# Nanobody variants against a transcription factor zinc-finger domain-containing protein

Target, a transcription factor zinc-finger domain-containing protein: MCPVCGYDLDFEPWSGKRASHDNCPSCGIEFGYHDVPAASGAKGSREEIYLKWREKWVSDGMKWSISEWSRPSNWDPMEQLKQIKRGLR

Starting nanobody, numbered sequentially along the chain: QVQLVESGGGLVQPGGSLRLSCAASGFKFDLYMINWYRQVPGQGLEWVTSIIVDGFPFYADSVKGRFTVSRDNPKSTVSLQMNSLKPEDTGVYYCMAIQSGGTGEKHWGQGTQVTVSS

The two are predicted to dock like this:
């Protein structure tokens, strides 16, 4: 599951210290880059980076970020956010 | 003819409260999430809060615990209750509507001035 937007990923974002170097197709974050301050210039812990990425993705309308033609026809950002909303309470 | 109209701004002392309203017309309100942004003098536009279609809120760190956003879909309105106001909350507050998962077209209100000063 994407820690930012709750999308059901078919890969693990991180395996221990090793990043997947893949993007979440829903919110666009690249694991091993955007969540690594030394690489991207982002500030804070990984959790803080995910929070700010989520805020931007939500405020921009929860758009599908990677290639519109690759978006599943049944994609529903409201359903995937349920996992994240439970954690944010 | 999409319209968003903010209201409820004004002058208030530090520690005071204001309640902003965003009234929408010309679109299916229950399909849209609402954002609040503020333009602080000498700074760019700052995201304040979002409320998604089911009413779940998101807040910027600078306003958490002080601001509460709510929506009333039957009345096509969003309210922003602002408590414990600080001088740094001064700015023009805009509501913006965007359809969740859609094309990303943004609909902006005209803004309402909030001034927090002695």
């Amino acid at each position: 599951m994407c820690p930012v937007c709750g999308y059901d990923l078919d890969f693990e974002p991180w395996s221990g210290k090793r990043a997947s170097h893949d993007n979440c197709p829903s919110c666009g974050i690249e694991f091993g880059y955007h969540d690594v301050p030394a690489a991207s210039g982002a500030k804070g812990s990984r959790e803080e980076i995910y929070l700010k990425w989520r805020e931007k993705w939500v405020s921009d309308g929860m758009k599908w970020s990677i290639s519109e033609w690759s978006r599943p026809s049944n994609w529903d950002p409201m359903e995937q956010l349920k996992q994240i909303k439970r954690g944010l309470r | 003819q999409v319209q968003l109209v903010e209201s409820g701004g004004g002058l208030v002392q530090p520690g005071g409260s204001l309640r902003l309203s965003c009234a929408a017309s010309g679109f299916k309100f229950d399909l849209y999430m609402i954002n609040w942004y503020r333009q602080v003098p000498g700074q760019g536009l700052e995201w304040v809060t979002s409320i998604i279609v089911d009413g779940f809120p998101f807040y910027a760190d600078s306003v958490k615990g002080r601001f509460t956003v709510s929506r009333d879909n039957p009345k096509s309105t969003v309210s922003l209750q602002m408590n414990s106001l600080k001088p740094e909350d001064t700015g023009v507050y805009y509501c913006m509507a965007i359809q969740s998962g859609g094309t990303g077209e943004k609909h902006w209100g005209q803004g309402t001035q909030v001034t927090v000063s002695s």

All structures and binding effects described here are predicted by computation, and none is measured in the laboratory.

## 1. Phe56Tyr

The starting design serves as the template. Phe56Tyr adds a hydroxyl to a CDR2 ring that lies against target Lys85, Leu88 and Arg89. Predicted affinity is essentially unchanged, and the edit is not kept. The tyrosine retains only the Lys85 contact, and its hydroxyl finds no partner.

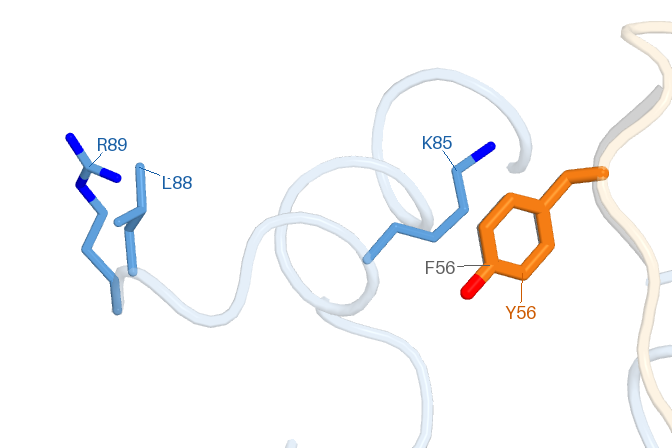
Phe56Tyr near target Lys85, Leu88 and Arg89, with the old side chain gray, the new one orange and target residues blue. Each close-up shows one of several predicted models, with close polar atoms joined by dashes; the text goes by what most predictions agree on, which may be fewer bonds.

## 2. Gly102Leu

Gly102Leu enlarges a CDR3 residue that only grazes target Lys63. The variant is about level by the score, so the template stands. Leucine merely brushes target Lys63 and Arg71, probably burying little surface. Elsewhere, binder Phe58 reaches target Leu81, while binder Ile98 leaves target Asp60.

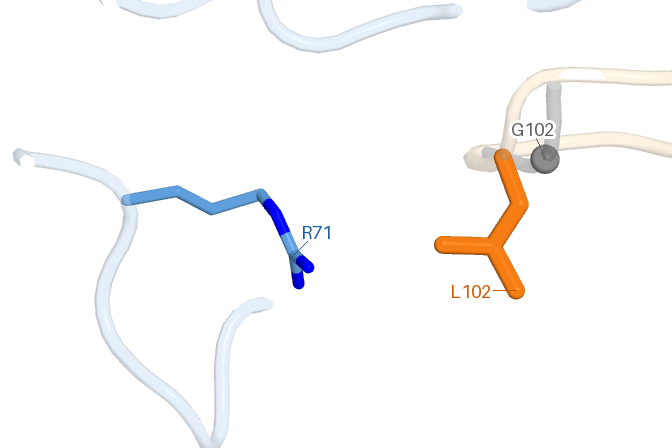
Gly102Leu with target Arg71.

## 3. Met33Leu/Ile52Asp/Gly101Leu

In the template, Met33 of CDR1 rests on target Val58 and Gly61, Ile52 of CDR2 rests on target Met78, and Gly101 of CDR3 forms a backbone hydrogen bond with target Gly61. With all three edited, the nanobody is far less likely to bind, by the model, and is set aside. No reliable binding geometry emerges. A charge in a nonpolar contact or crowding of the backbone pairing could each be responsible.

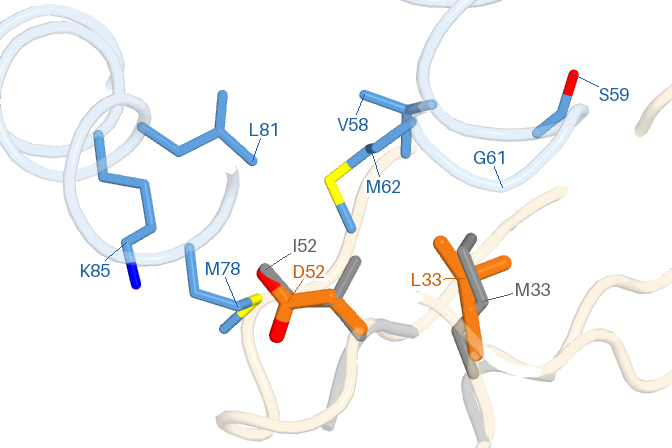
Met33Leu and Ile52Asp overlaid on the template's pose, near target Val58, Gly61 and Met78.

## 4. Asn35Tyr/Ser100Thr/Gly101Leu

Binder Asn35, in CDR1, sits against target Ser59 and hydrogen-bonds to its backbone. Ser100, in CDR3, skims target Gly61 and Met62, next to the backbone bond made by binder Gly101. Predicted affinity is much lower after these edits, and the template remains. The model cannot place the variant with confidence. Tyrosine and leucine may be too bulky where the chains approach closely, although neither is tested alone.

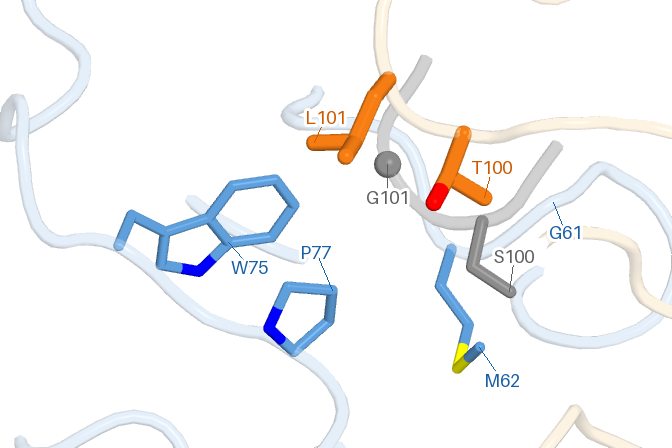
Gly101Leu and Ser100Thr overlaid on the template's pose, near target Gly61, Met62, Trp75 and Pro77.

## 5. Ile52Asp

Ile52Asp now appears alone, replacing the hydrocarbon that touches target Met78 with a carboxylate. The variant is far inferior by the score and is dropped. It has no dependable pose, plausibly because shedding water from a charge is costly beside methionine. This edit would suffice to explain variant 3.

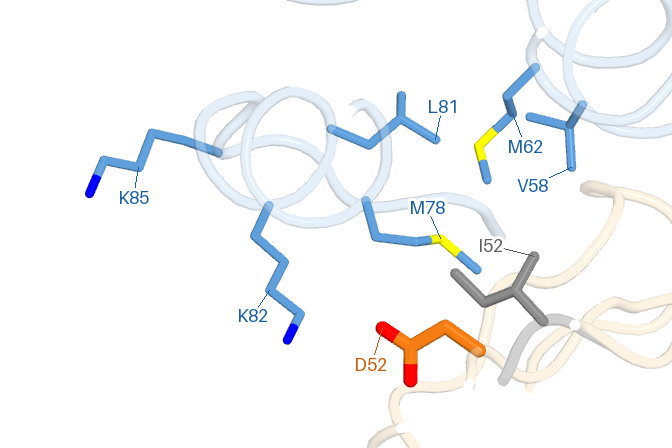
Ile52Asp among target Val58, Met62, Met78, Leu81 and Lys85.

## 6. Met33Leu

Met33Leu puts a shorter, branched side chain at the CDR1 position touching target Val58 and Gly61. Predicted affinity is higher, and this variant becomes the template. Leucine keeps only the Gly61 contact, so the contacts do not explain the gain. A less flexible side chain may cost less to immobilize.

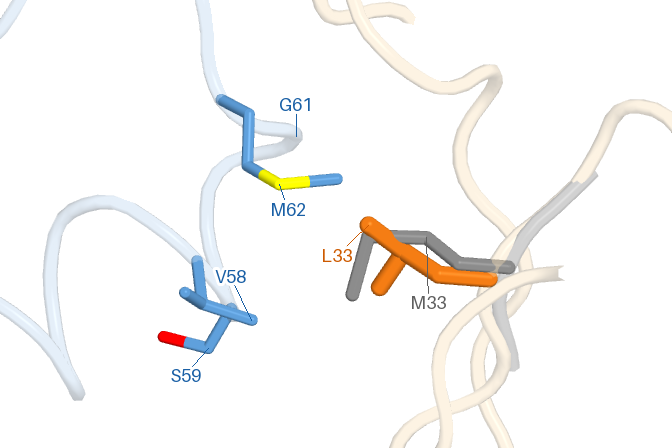
Met33Leu beside target Val58, Ser59, Gly61 and Met62.

## 7. Ile52Asp/Phe56Tyr/Ile98Val

Binder Ile52 contacts target Met78, Phe56 now contacts only target Lys85, and Ile98 of CDR3 covers target Asp60 and Gly61. By the model, the edited nanobody is less likely to bind, and the template holds. Binder Asp52 forms a salt bridge with target Lys85, Tyr56 and Val98 preserve their predecessors' contacts, and Leu33 moves from target Gly61 to Val58. In light of variant 5, the salt bridge probably fails to repay the lost nonpolar packing.

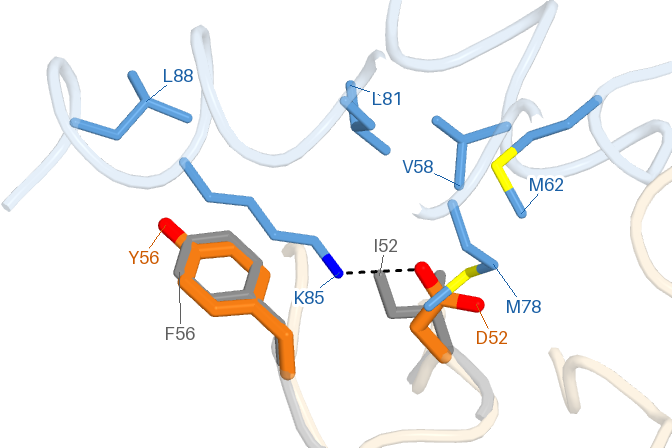
Ile52Asp and Phe56Tyr near target Met78, Leu81, Lys85 and Leu88.

## 8. Phe58Leu/Ile98Asn/Ser100Tyr

These edits remove a CDR2 ring from target Arg54 and Val58, make the residue over target Asp60 and Gly61 polar, and enlarge a serine that lightly touches target Gly61, Met62, Pro77 and Met78. The result is much inferior by the score and is discarded. No trustworthy complex is predicted. Lost hydrophobic surface and crowding at binder position 100 are both possible causes.

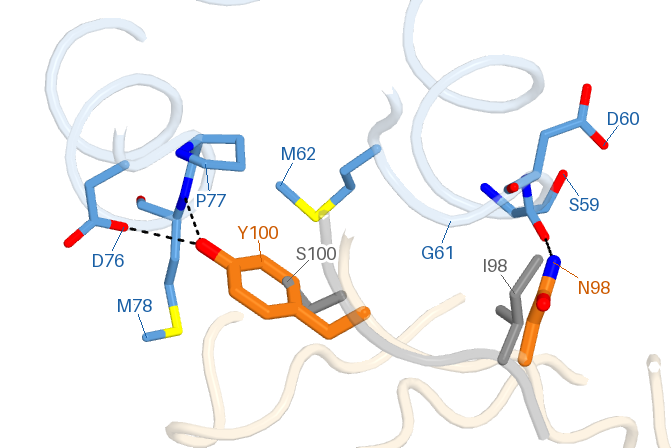
Ser100Tyr and Ile98Asn near target Asp60, Gly61, Met62, Pro77 and Met78.

## 9. Asp54Ile/Phe56Gln/Ile98Asn

Binder Asp54, in CDR2, touches target Met78 and pairs with target Lys85, on which binder Phe56 also leans. Binder Ile98 again starts from its place over target Asp60 and Gly61. The edits leave predicted affinity far lower, and none is adopted. The binding geometry is uncertain. Removing a salt bridge and two hydrophobic side chains together may be too much, and the shared Ile98Asn is a suspect both here and in variant 8.

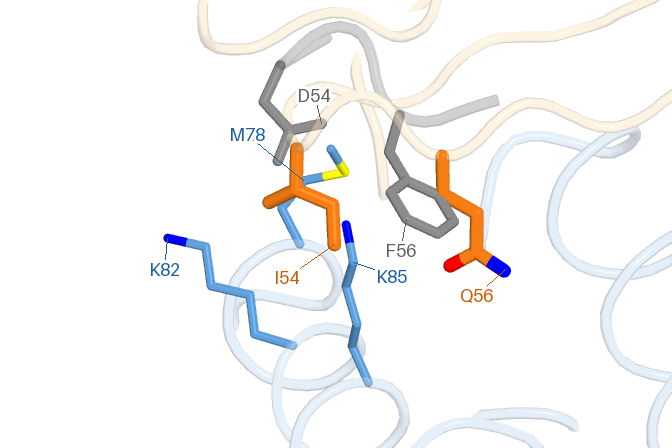
Asp54Ile and Phe56Gln with target Met78, Lys82 and Lys85.

## 10. Leu33Ile/Asn35Gln/Phe56Asn

Before editing, binder Leu33 meets target Gly61, Asn35 bonds to the backbone of target Ser59, and Phe56 lies on target Lys85. This combination is inferior by the score, leaving the template in place. Binder Ile33 spreads over target Val58, Gly61 and Met62, Gln35 keeps the hydrogen bond, and Asn56 still touches target Lys85. However, binder Lys64 comes near target Lys52. That repulsion, the lost ring or the longer amide could account for the decline.

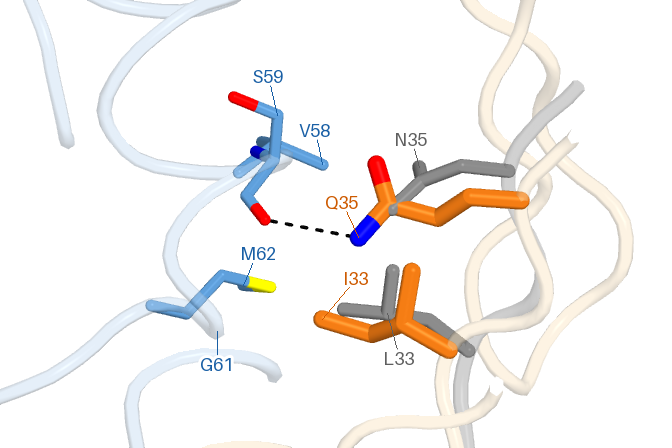
Leu33Ile and Asn35Gln beside target Val58, Ser59, Gly61 and Met62.

## 11. Phe58Tyr/Ile98Val/Ser100Pro

Binder Phe58 rests on target Arg54 and Val58, Ile98 on target Asp60 and Gly61, and Ser100 only loosely against the surface around target Met62 and Met78. The model finds the variant more likely to bind, and all three edits enter the template.

Binder Tyr58 lies along the target helix at Leu51, Arg54, Glu55 and Val58, and also touches target Arg86, hydrogen-bonding to its backbone. Pro100 settles on target Met62 and Met78, while Val98 keeps the isoleucine's contacts. Binder Leu33 shifts from target Gly61 to Val58 and Met62, and Asp54 leaves target Met78. The anchored ring and a stiffer, nonpolar CDR3 residue plausibly help, but their contributions cannot be separated.

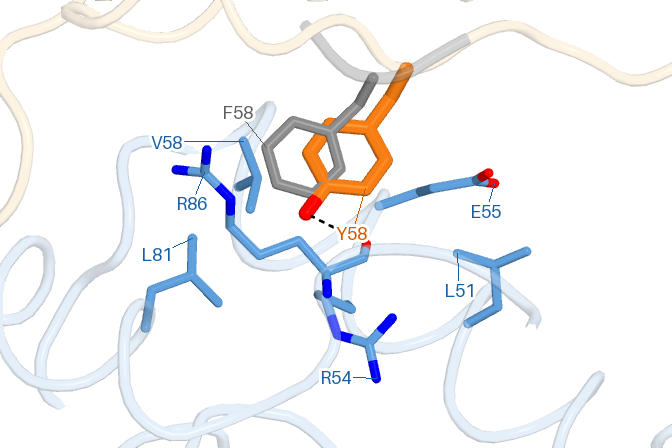
Phe58Tyr with target Leu51, Arg54, Glu55, Val58, Leu81 and Arg86.

## 12. Asn35Leu/Ser50Ile/Pro100Glu

The edits replace the amide bonded to target Ser59, a CDR2 serine that just reaches the same residue, and the proline on target Met62 and Met78. Predicted affinity is sharply lower, so the template is retained.

Binder Leu35 touches target Ser59 without a hydrogen bond, Ile50 meets target Val58, and Glu100 keeps only target Met62. The pose shifts: binder Tyr37 bonds to target Glu55 and Trp47 reaches target Leu51, but Tyr58 loses target Leu51, Glu55 and Val58. The new framework contacts apparently cannot replace those surrendered.

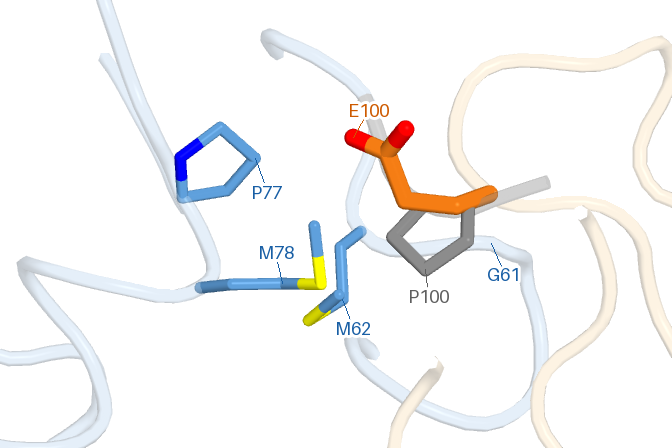
Pro100Glu near target Gly61, Met62, Pro77 and Met78.

## 13. Ile52Met/Phe56Asp/Pro100Tyr

In the template, Ile52 touches target Met78, Phe56 now leans on target Arg86, and Pro100 contacts target Met62 and Met78. The variant proves far less likely to bind, by the model, and is not carried forward.

New contacts nevertheless form. Binder Met52 adds target Met62, Asp56 and Asp54 pair with target Lys85 and Lys82 respectively, and Tyr100 reaches target Pro77 and hydrogen-bonds to target Asp76. Meanwhile, binder Leu33 trades target Val58 and Met62 for Gly61, and Tyr58 loses target Leu51. Exposed polar interactions may be a poor exchange for this hydrophobic packing.

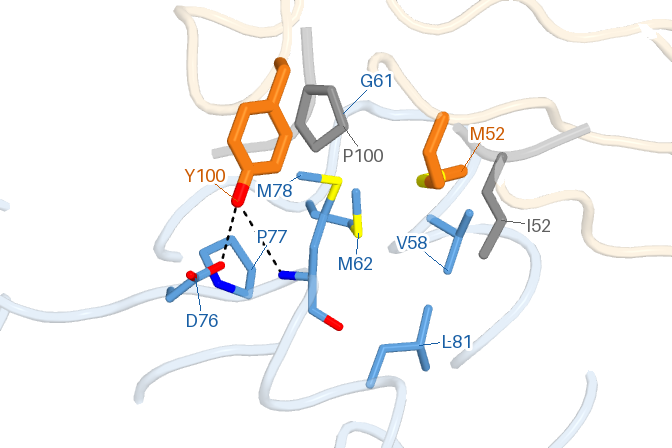
Pro100Tyr and Ile52Met near target Met62, Asp76, Pro77 and Met78.

## 14. Met96Asn/Val98Glu/Gly101Thr

All three edits fall in CDR3, where Met96 grazes target Ser59, Val98 covers target Asp60 and Gly61, and Gly101 pairs with the backbone of target Gly61 and Met62. By the score the variant is greatly inferior, and it is set aside. Its placement on the target is unresolved. Glutamate may be repelled by target Asp60, and branched threonine may resist a conformation that glycine allows.

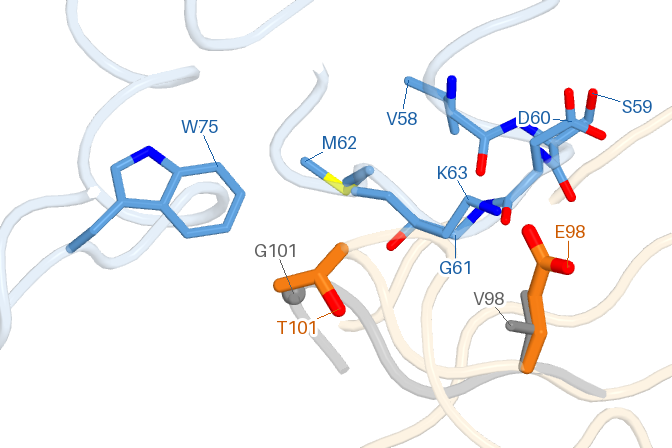
Val98Glu and Gly101Thr overlaid on the template's pose, near target Asp60, Gly61 and Met62.

## 15. Ser50Lys

Ser50Lys substitutes a long, charged side chain for the small CDR2 residue at the edge of target Ser59. Predicted affinity is much lower, and serine stays. The model offers no convincing arrangement of the chains. Together with the displaced pose of variant 12, this suggests that binder position 50 has little room, even though serine makes only slight contact.

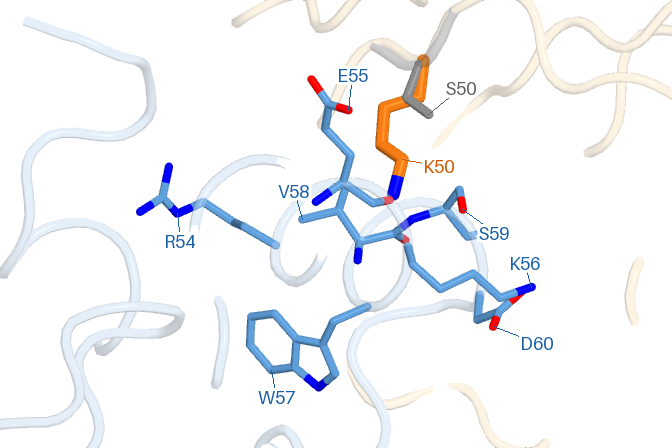
Ser50Lys overlaid on the template's pose, beside the target segment from Arg54 to Asp60.

## 16. Leu33Ile/Ile52Leu/Phe56Tyr

Binder Leu33 lies on target Val58 and Met62, Ile52 on target Met78, and Phe56 on target Arg86. These conservative edits give a variant that is superior by the score and becomes the template.

Binder Ile33 keeps the same partners, Leu52 extends across target Val58, Met78 and Arg86, and Tyr56 adds a hydrogen bond to the backbone of target Gly87. Leucine's different branching may fill the space better, and the hydroxyl now has the partner it lacked in variant 1. Neither effect is isolated.

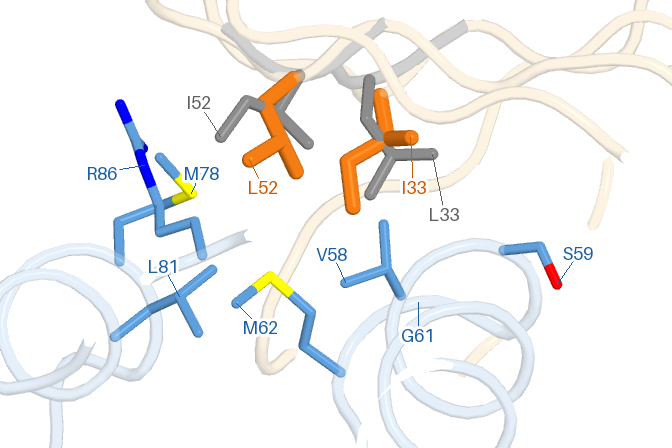
Ile52Leu and Leu33Ile near target Val58, Met62, Met78 and Arg86.

## 17. Tyr32Phe/Gly55Ser/Lys106Arg

Binder Tyr32 in CDR1 and Gly55 in CDR2 have no persistent target contact, whereas Lys106 in CDR3 forms a salt bridge with target Asp60. The edited nanobody is about as likely to bind, by the model, and the template is unchanged. Phe32 and Ser55 remain disengaged and Arg106 preserves the salt bridge, so the interface chemistry is much the same.

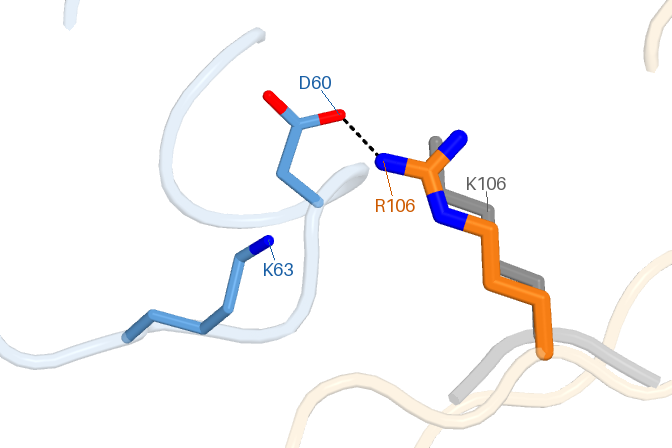
Lys106Arg with target Asp60 and Lys63.

## 18. Ile33Leu/Thr103Gly/Lys106Arg

Binder Ile33 rests on target Val58 and Met62, Thr103 of CDR3 brushes target Lys63, and Lys106 pairs with target Asp60. Predicted affinity scarcely moves, and the edits are not kept. Leu33 makes the same contacts and Gly103 makes no lasting ones. Arg106 bonds to the backbone of target Asp60 but approaches the like charge of target Lys63. Binder Trp47 gains target Ser59 while Val98 loses target Asp60, and these small changes may cancel.

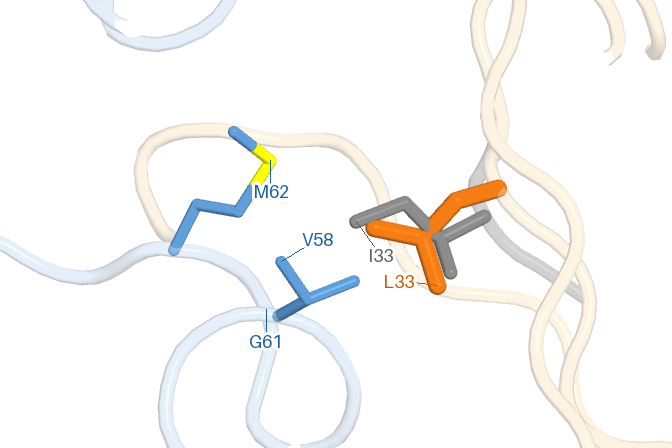
Ile33Leu beside target Val58, Gly61 and Met62.

## The final design

Variant 16 is the best overall. It carries Met33Ile/Ile52Leu/Phe56Tyr/Phe58Tyr/Ile98Val/Ser100Pro, with a confidently modelled interface and far higher predicted affinity than the starting design.

Final sequence: QVQLVESGGGLVQPGGSLRLSCAASGFKFDLYIINWYRQVPGQGLEWVTSILVDGYPYYADSVKGRFTVSRDNPKSTVSLQMNSLKPEDTGVYYCMAVQPGGTGEKHWGQGTQVTVSS

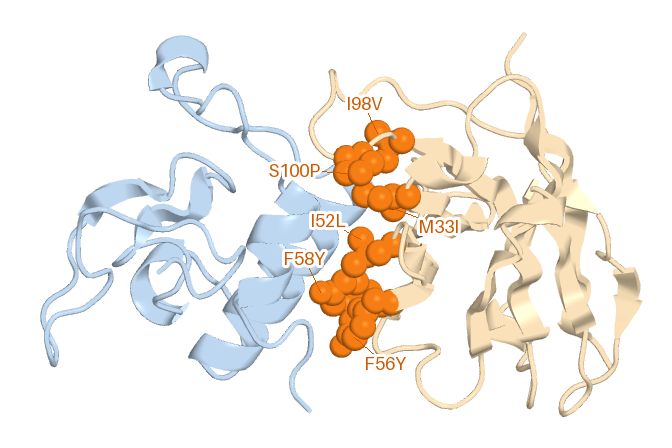
The final complex, with the target pale blue, the binder pale orange and side chains that differ from the start as orange spheres.

## What the target wants from a binder

The predictions favor compact nonpolar side chains over the patch formed by target Val58, Met62 and Met78: isoleucine or leucine at binder position 33, leucine at 52, valine at 53 and proline at 100. Tyrosines at binder positions 58 and 56 combine packing with hydrogen bonds to the backbone of target Arg86 and Gly87, respectively. Framework Trp47 rests on target Glu55.

Along the target's Ser59 to Met62 segment, the favored design keeps binder Asn35 and Gly101 for backbone hydrogen bonds, with a small hydrophobic residue at 98. Salt bridges complete the interface, joining binder Asp54 to target Arg86, binder Asp61 to target Lys52, and binder Lys106 to target Asp60.

The clearest things to avoid are aspartate at binder position 52 and lysine at 50, each strongly disfavored on its own. Polar residues at 98, loss of the ring at 56 or 58, and larger residues at 35 or 101 are also suspect, though they appear only in combination with other edits. Additional salt bridges do not appear to compensate for disturbed hydrophobic packing.